Nanobody recognition of an MpsC domain protein

The target is an MpsC domain-containing protein from Bacillota, annotated as part of a Na+-translocating system that generates membrane potential. The sequence used may be a single domain of it.

Target sequence: MKHVKKRIAKIVDELTTYFFSMGATDININLKDEKEFYKISLKCNYKYKGKEKIDKLIKSLKCEKQEGMEEYFWELAGDSDVDTELTLVGMMTDEAEIDYNGNEIEVTLIKYKD

Starting nanobody: QVQLVESGGGLVQAGGTLKLSCAASGSTSKLIILAWYRQAPGKQRELVASINRKGSTNYADSVKGRFTISKDNAENTLYLRMNSLKPEDTAVYYCKAIELRTFTTLDYWGQGTQVTVSS

Numbering runs sequentially along each chain, without an antibody scheme. The target's site spans several strands and their adjoining loops. It includes the aromatic F37 and Y112, the aliphatic I110, the lysines K35 and K39, and the acidic E36, D94, E95, E97, D99 and E106. The nanobody faces it with its three binding loops, CDR1 to CDR3, and part of its framework.

All structures and binding outcomes here are computed predictions, not measurements. Each variant is made from the best design so far and compared with it. Swaps are always in the binder, and are carried forward only where stated.

1. I33P comes out far behind the starting design in the prediction. The binder's I33, in CDR1, rests against the target's E36, F37 and Y112, whereas the proline variant has no reliable pose. Proline offers less reach and restricts the backbone, so it may spoil both the packing and the shape of the loop.

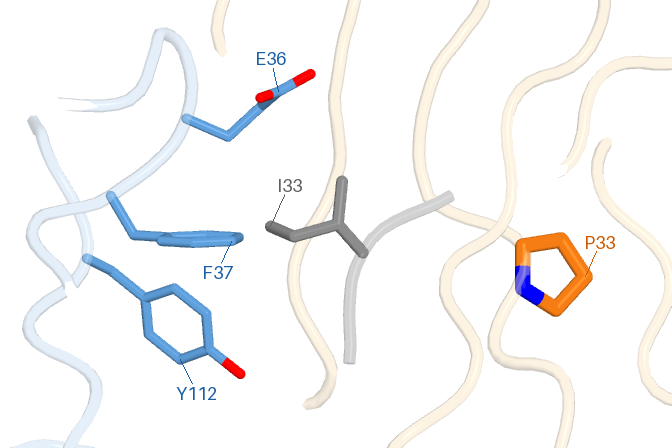
I33P laid onto the earlier design's pose beside target E36, F37 and Y112, with the old side chain gray, the new one orange and target residues blue. Dashes in these pictures mark polar contacts in a single prediction; a bond that most other predictions lack is treated as absent in the text.

2. T102L + T104G, both in CDR3, comes out far ahead in the prediction. The binder's T102 packed only on target D99. Leucine also reaches the target's E97, I98 and E106, and its backbone pairs with that of V107 and T108. The binder's G104 keeps a backbone hydrogen bond to target T108 and takes over one to S41 from binder F103. Despite some lost packing at target K35 and E36, the loop seems to fit the strand more closely. Neither swap can be credited alone, and both are carried forward.

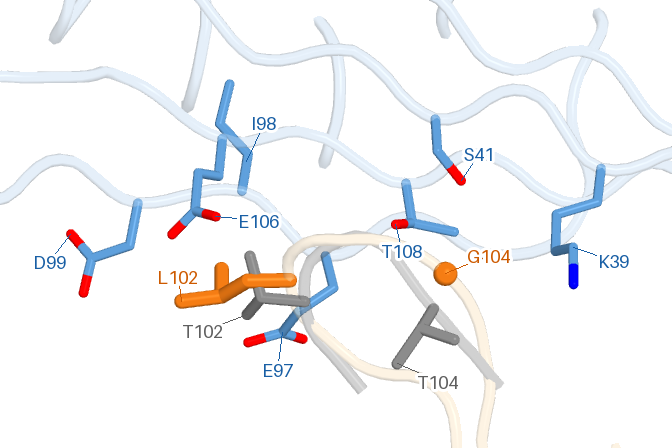
T102L + T104G with target K39, S41, E97, I98, D99, E106 and T108.

3. With N52I + I98T, the prediction puts the variant well behind. The binder's N52, in CDR2, lay against target Y112, and its I98, in CDR3, against target F37. No dependable pose remains. Threonine is a smaller, more polar partner for an aromatic ring, while isoleucine removes a polar amide; either change could be responsible.

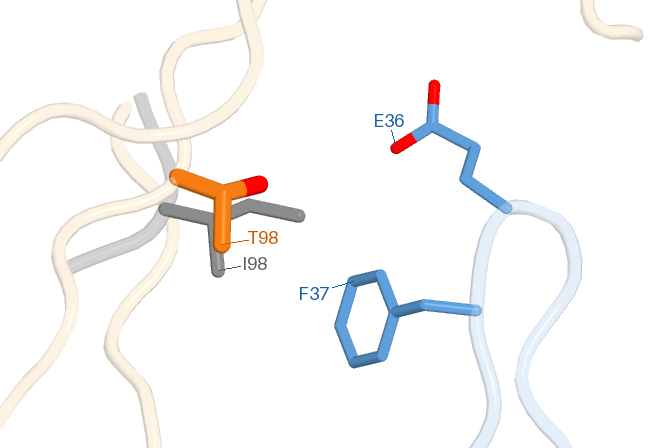
I98T with target E36 and F37.

4. S50T + G104S falls far behind in the prediction. Binder position 50, in CDR2, only grazes target E36 with either side chain. At 104, serine loses glycine's backbone hydrogen bonds to target S41 and T108, and the binder's L102 no longer pairs with target V107. New packing at target E36 and F37 does not compensate. The loop may need glycine's small size or backbone freedom.

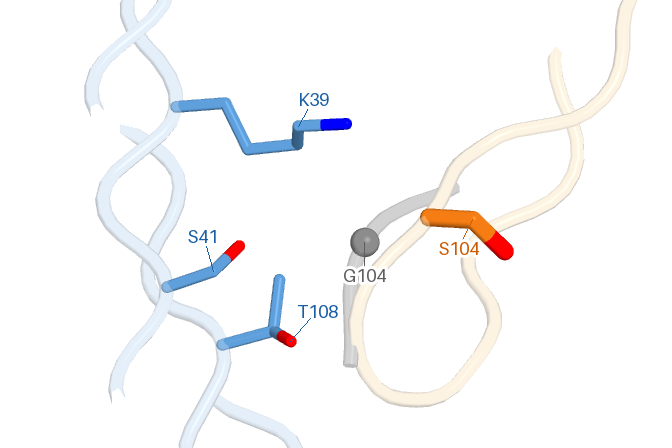
G104S with target K39, S41 and T108.

5. The prediction also leaves I33V + G104Q a long way behind. Valine retains the binder's contacts with target E36, F37 and Y112. Glutamine, however, merely brushes target K39 and T108, and the binder's L102 loses its backbone pairing with target V107 and T108. The resemblance to variant 4 points to position 104, though valine may contribute.

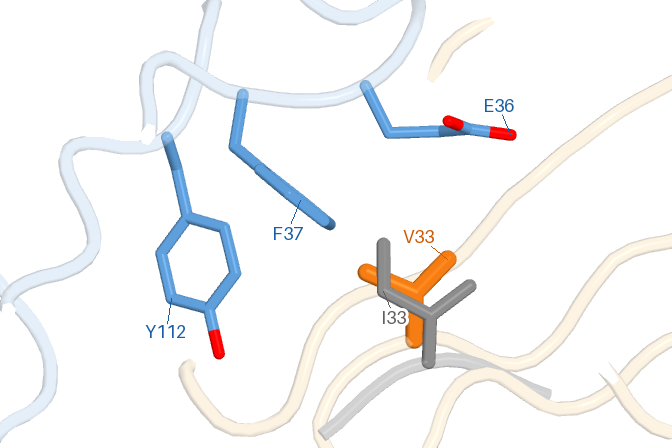
I33V with target E36, F37 and Y112.

6. I32P + N52T comes out far behind, with no trustworthy predicted pose. The binder's I32, in CDR1, packed on target E95 and I110 and made a backbone hydrogen bond to Y112, the ring that binder N52 also touches. Proline has no backbone NH and could disrupt that arrangement, but its effect cannot be separated from threonine's.

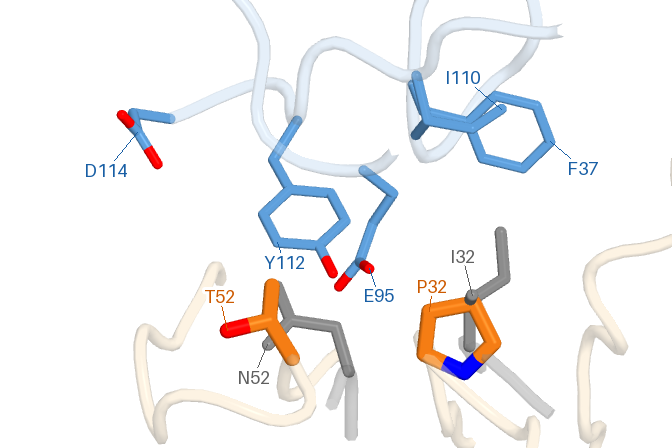
I32P + N52T with target F37, E95, I110, Y112 and D114.

7. For I33S + G104Y, the prediction is a large step back, and the binder cannot be placed with confidence. Serine removes most of the nonpolar surface that met target F37 and Y112. Tyrosine adds a bulky ring where the binder's backbone approached target S41 and T108. Both are plausible causes.

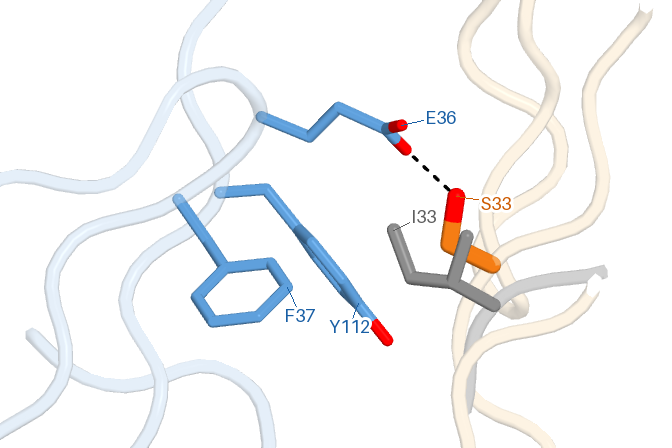
I33S with target E36, F37 and Y112.

8. K54H + T105Q trails by a wide margin in the prediction and yields no convincing pose. The binder's K54, in CDR2, formed a salt bridge with target D94 and lay against Y112; its T105, in CDR3, hydrogen-bonded to target K39. Histidine is shorter than lysine and mostly neutral, and glutamine holds its polar group farther out than threonine, so either pairing could suffer.

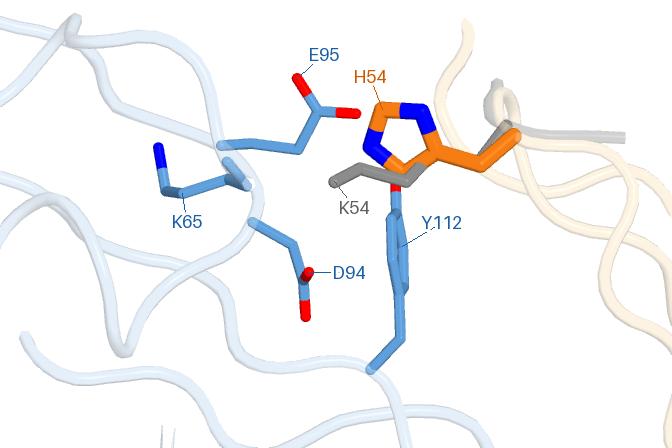
K54H with target K65, D94, E95 and Y112.

9. N52Y + R53A lands far behind in the prediction, again without a secure pose. Alanine cannot supply the salt bridge that the binder's R53, in CDR2, made with target E95. Tyrosine at 52 may also be too large for the space asparagine occupied beside target Y112.

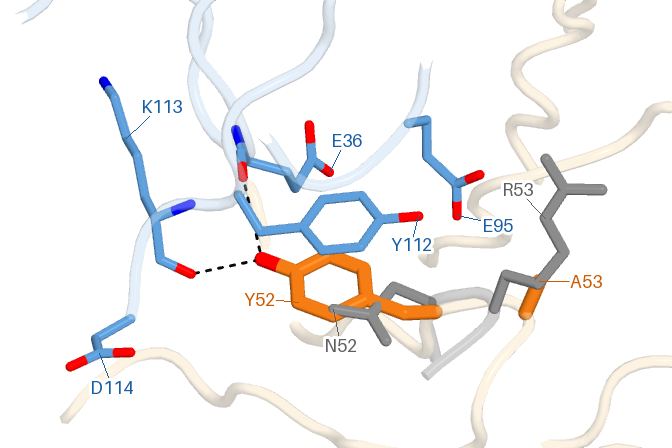
N52Y + R53A with target E36, E95, Y112, K113 and D114.

10. The prediction places R53L + L100I well behind. At binder position 100, in CDR3, isoleucine meets the same target residues as leucine: E95, A96, E97, T108 and I110. Leucine at 53 loses the salt bridge and hardly reaches target E95. The missing charge is the more visible explanation, although isoleucine's different branching could matter too.

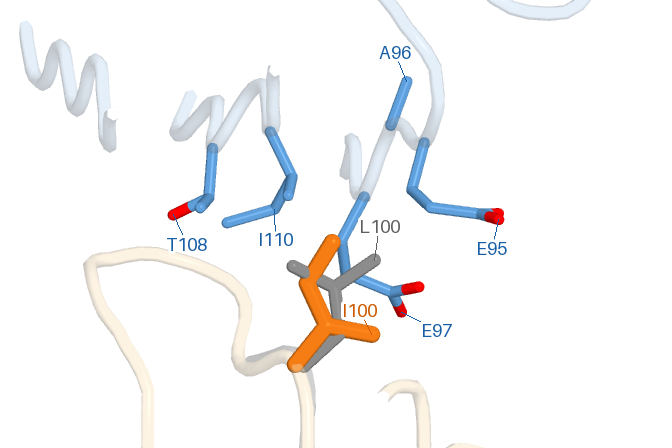
L100I with target E95, A96, E97, T108 and I110.

11. R53K + S56T, both in CDR2, comes out far behind in the prediction. Lysine keeps the positive charge but loses the salt bridge to target E95, and threonine gives up serine's faint contact with target D114. The binder's L102 also loses its backbone pairing with target V107 and T108, a distant change that the local contacts do not explain. Charge alone may not substitute for arginine's reach and geometry.

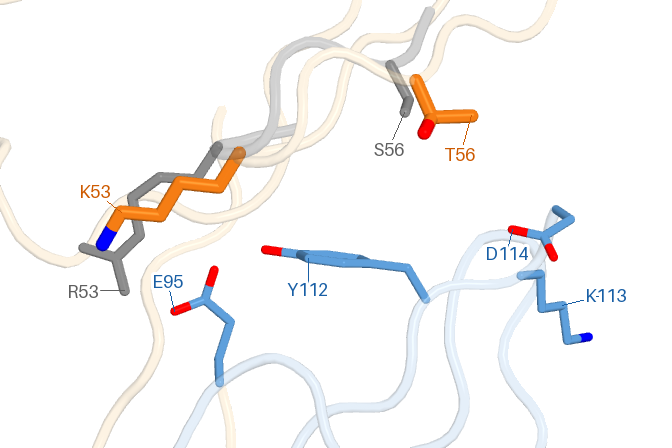
R53K + S56T with target E95, Y112, K113 and D114.

12. N52W alone drops far behind in the prediction. The binder's asparagine packed on target Y112, but with tryptophan no credible pose emerges. Crowding is a possible cause. Since the variants carrying isoleucine, threonine or tyrosine here also fell behind, albeit with other swaps, the position may need asparagine's particular shape and polarity.

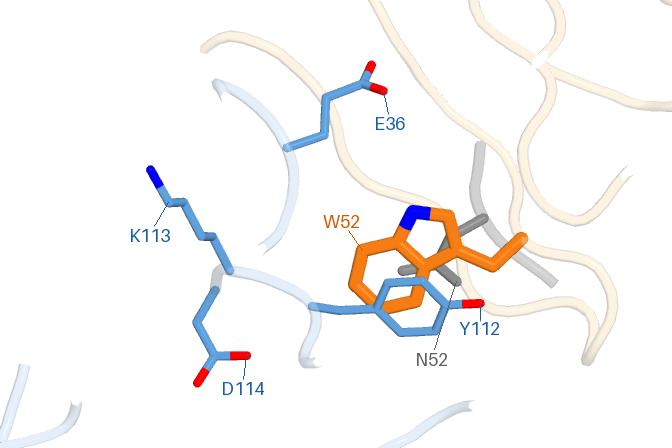
N52W with target E36, Y112, K113 and D114.

13. F103R, in CDR3, comes out ahead in the prediction. The binder's phenylalanine lay on target S41, L42 and K43, with a backbone hydrogen bond to T108. Arginine instead forms salt bridges with target D99 and E106. These apparently outweigh the nearby positive charge of target K43 and some lost contacts at E97 and T108. The binder's I32 also gains packing on target Y112, and its I98 on target E36. F103R is carried forward.

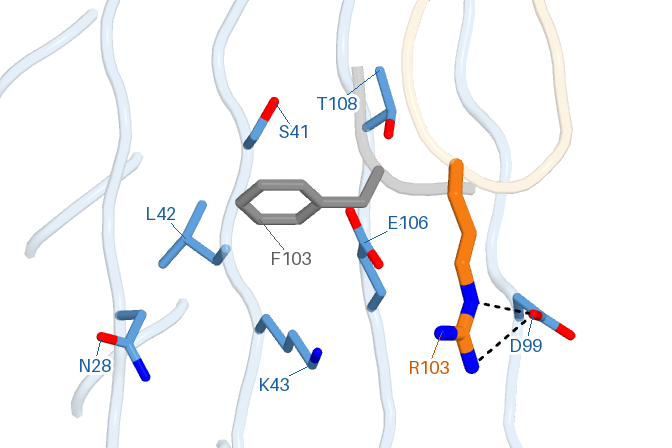
F103R with target N28, S41, L42, K43, D99, E106 and T108.

14. With L100V + G104S, the design slips far behind in the prediction. The binder's L100 spanned target E95, E97, T108 and I110; the shorter valine keeps only I110. Serine again loses glycine's backbone hydrogen bond to target T108. Target E36 gains a hydrogen bond from binder S50 but loses its links to binder Y37, K96 and I98, suggesting that the disturbance spreads across the interface.

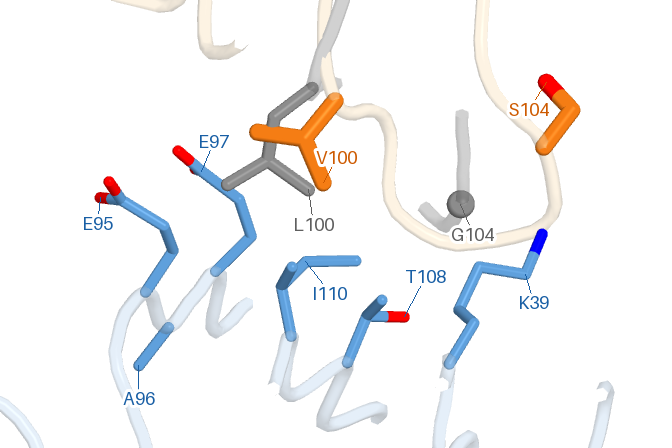
L100V + G104S with target K39, E95, A96, E97, T108 and I110.

15. I98L + L100T ends up well behind in the prediction, and its pose is uncertain. The binder's I98 packed on target E36 and F37, a fit that leucine's different branching might alter. Threonine at 100 puts a short, polar side chain where leucine covered target I110 and its neighbors. The pair does not show which matters more.

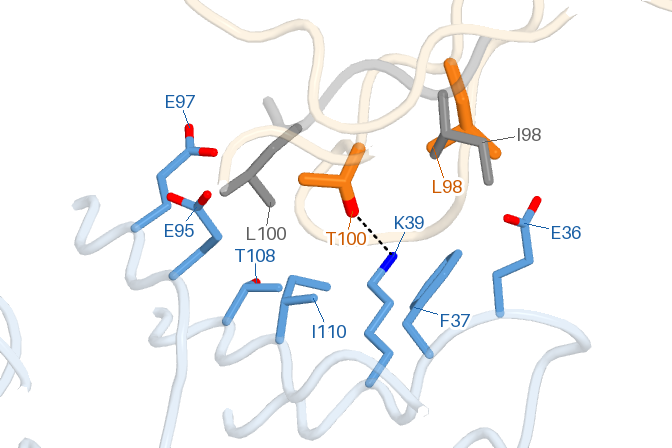
L100T + I98L with target E36, F37, K39, E95, E97, T108 and I110.

16. On its own, L100A comes out far behind in the prediction and leaves no reliable pose. A methyl group cannot cover the surface that leucine met on target E95, E97, T108 and I110. This isolated swap supports the inference that binder position 100 needs a substantial nonpolar side chain.

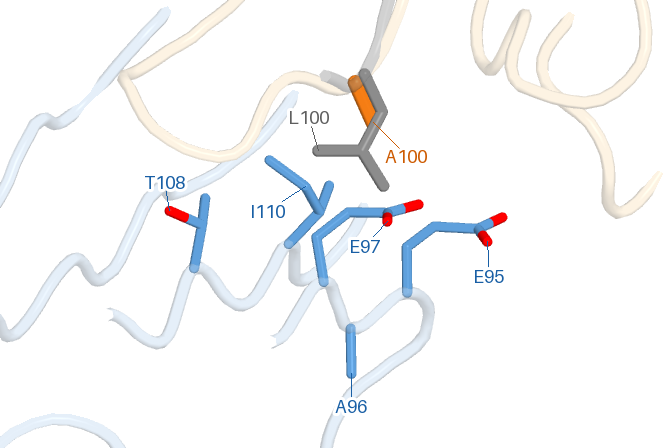
L100A with target E95, A96, E97, T108 and I110.

17. The prediction sets A35Y + K96R far behind, with no settled placement for the binder. Its A35, in CDR1, scarcely touched target E36, while its K96, in CDR3, formed a salt bridge with that glutamate. Both replacements are larger, so they may crowd this spot even though arginine preserves the charge.

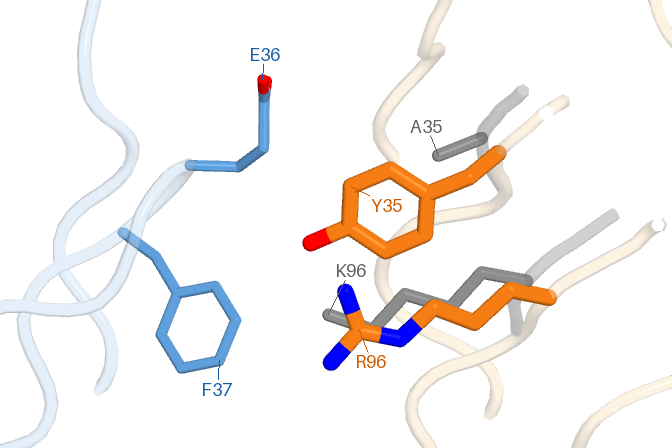
A35Y + K96R with target E36 and F37.

18. R53K + L100P lags far behind in the prediction, and the pose shifts. This time lysine does form a salt bridge with target E95, but proline retains only target I110 among leucine's partners. The binder's R101 and L102 make new backbone hydrogen bonds to target K39, while its I32, I33 and Y37 lose contacts with target E95, Y112 and E36, respectively. Proline probably reshapes CDR3, though neither swap is isolated.

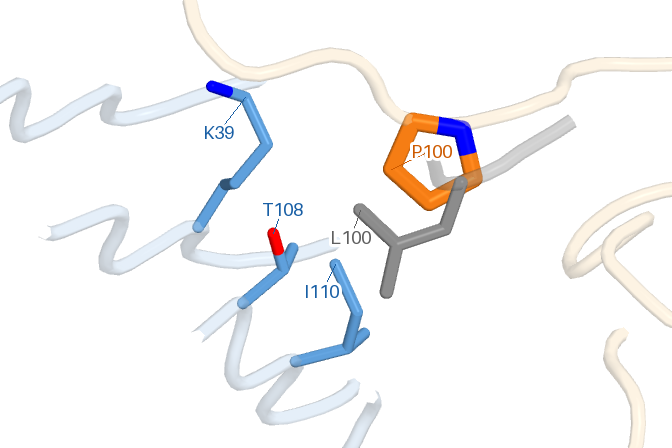
L100P with target K39, T108 and I110, the old binder laid onto the new pose.

19. N58Q + R101G comes out ahead in the prediction. In CDR2, the binder's N58 only skimmed target K113; the longer glutamine packs against it and hydrogen-bonds to the backbone of target K35. Position 101, in CDR3, has little contact with target E97 before or after. The binder loses the salt bridge from K30 to target E97 and the backbone hydrogen bond from G104 to target T108. Glutamine's added reach is a plausible benefit, but glycine's flexibility could also help. Both swaps are carried forward.

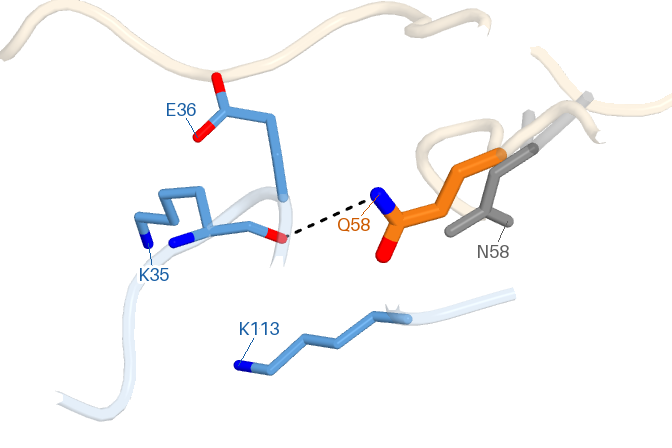
N58Q with target K35, E36 and K113.

The best design overall is variant 19, which combines N58Q + R101G + T102L + F103R + T104G. It comes out far ahead of the start in the prediction, and its interface is modelled with confidence.

Final nanobody: QVQLVESGGGLVQAGGTLKLSCAASGSTSKLIILAWYRQAPGKQRELVASINRKGSTQYADSVKGRFTISKDNAENTLYLRMNSLKPEDTAVYYCKAIELGLRGTLDYWGQGTQVTVSS

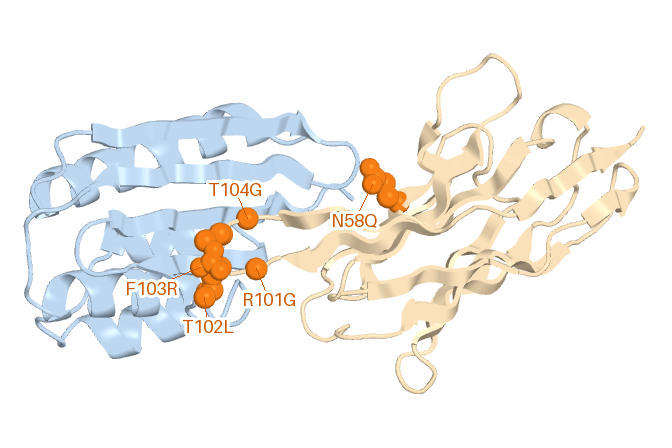
The whole final complex, with the target pale blue, the binder pale orange and side chains that differ from the start as orange spheres.

Against this target, the predictions favor a nonpolar center bordered by well-placed positive charges. The binder's I32, I33, I98 and L100 cover the target's F37, I110 and Y112, with N52 also fitting against Y112. Around them, the binder's R53 pairs with target E95, K54 with D94, K96 with E36 and R103 with D99. Polar side chains complete the rim: binder Y37 bonds to target E36, Q58 to the backbone of K35, and T105 to K39.

In CDR3, the predictions favor leucine at 102 together with glycine at 104, although the backbone bonds that accompanied this pair are not all retained. Every variant that replaced G104 fell behind, always alongside another swap. The clearest single-swap lessons are to prefer arginine over phenylalanine at 103 and to avoid proline at 33, tryptophan at 52 and alanine at 100. The paired swaps add caution about shrinking the nonpolar side chains, adding bulk near target E36, or exchanging lysine and arginine in existing salt bridges.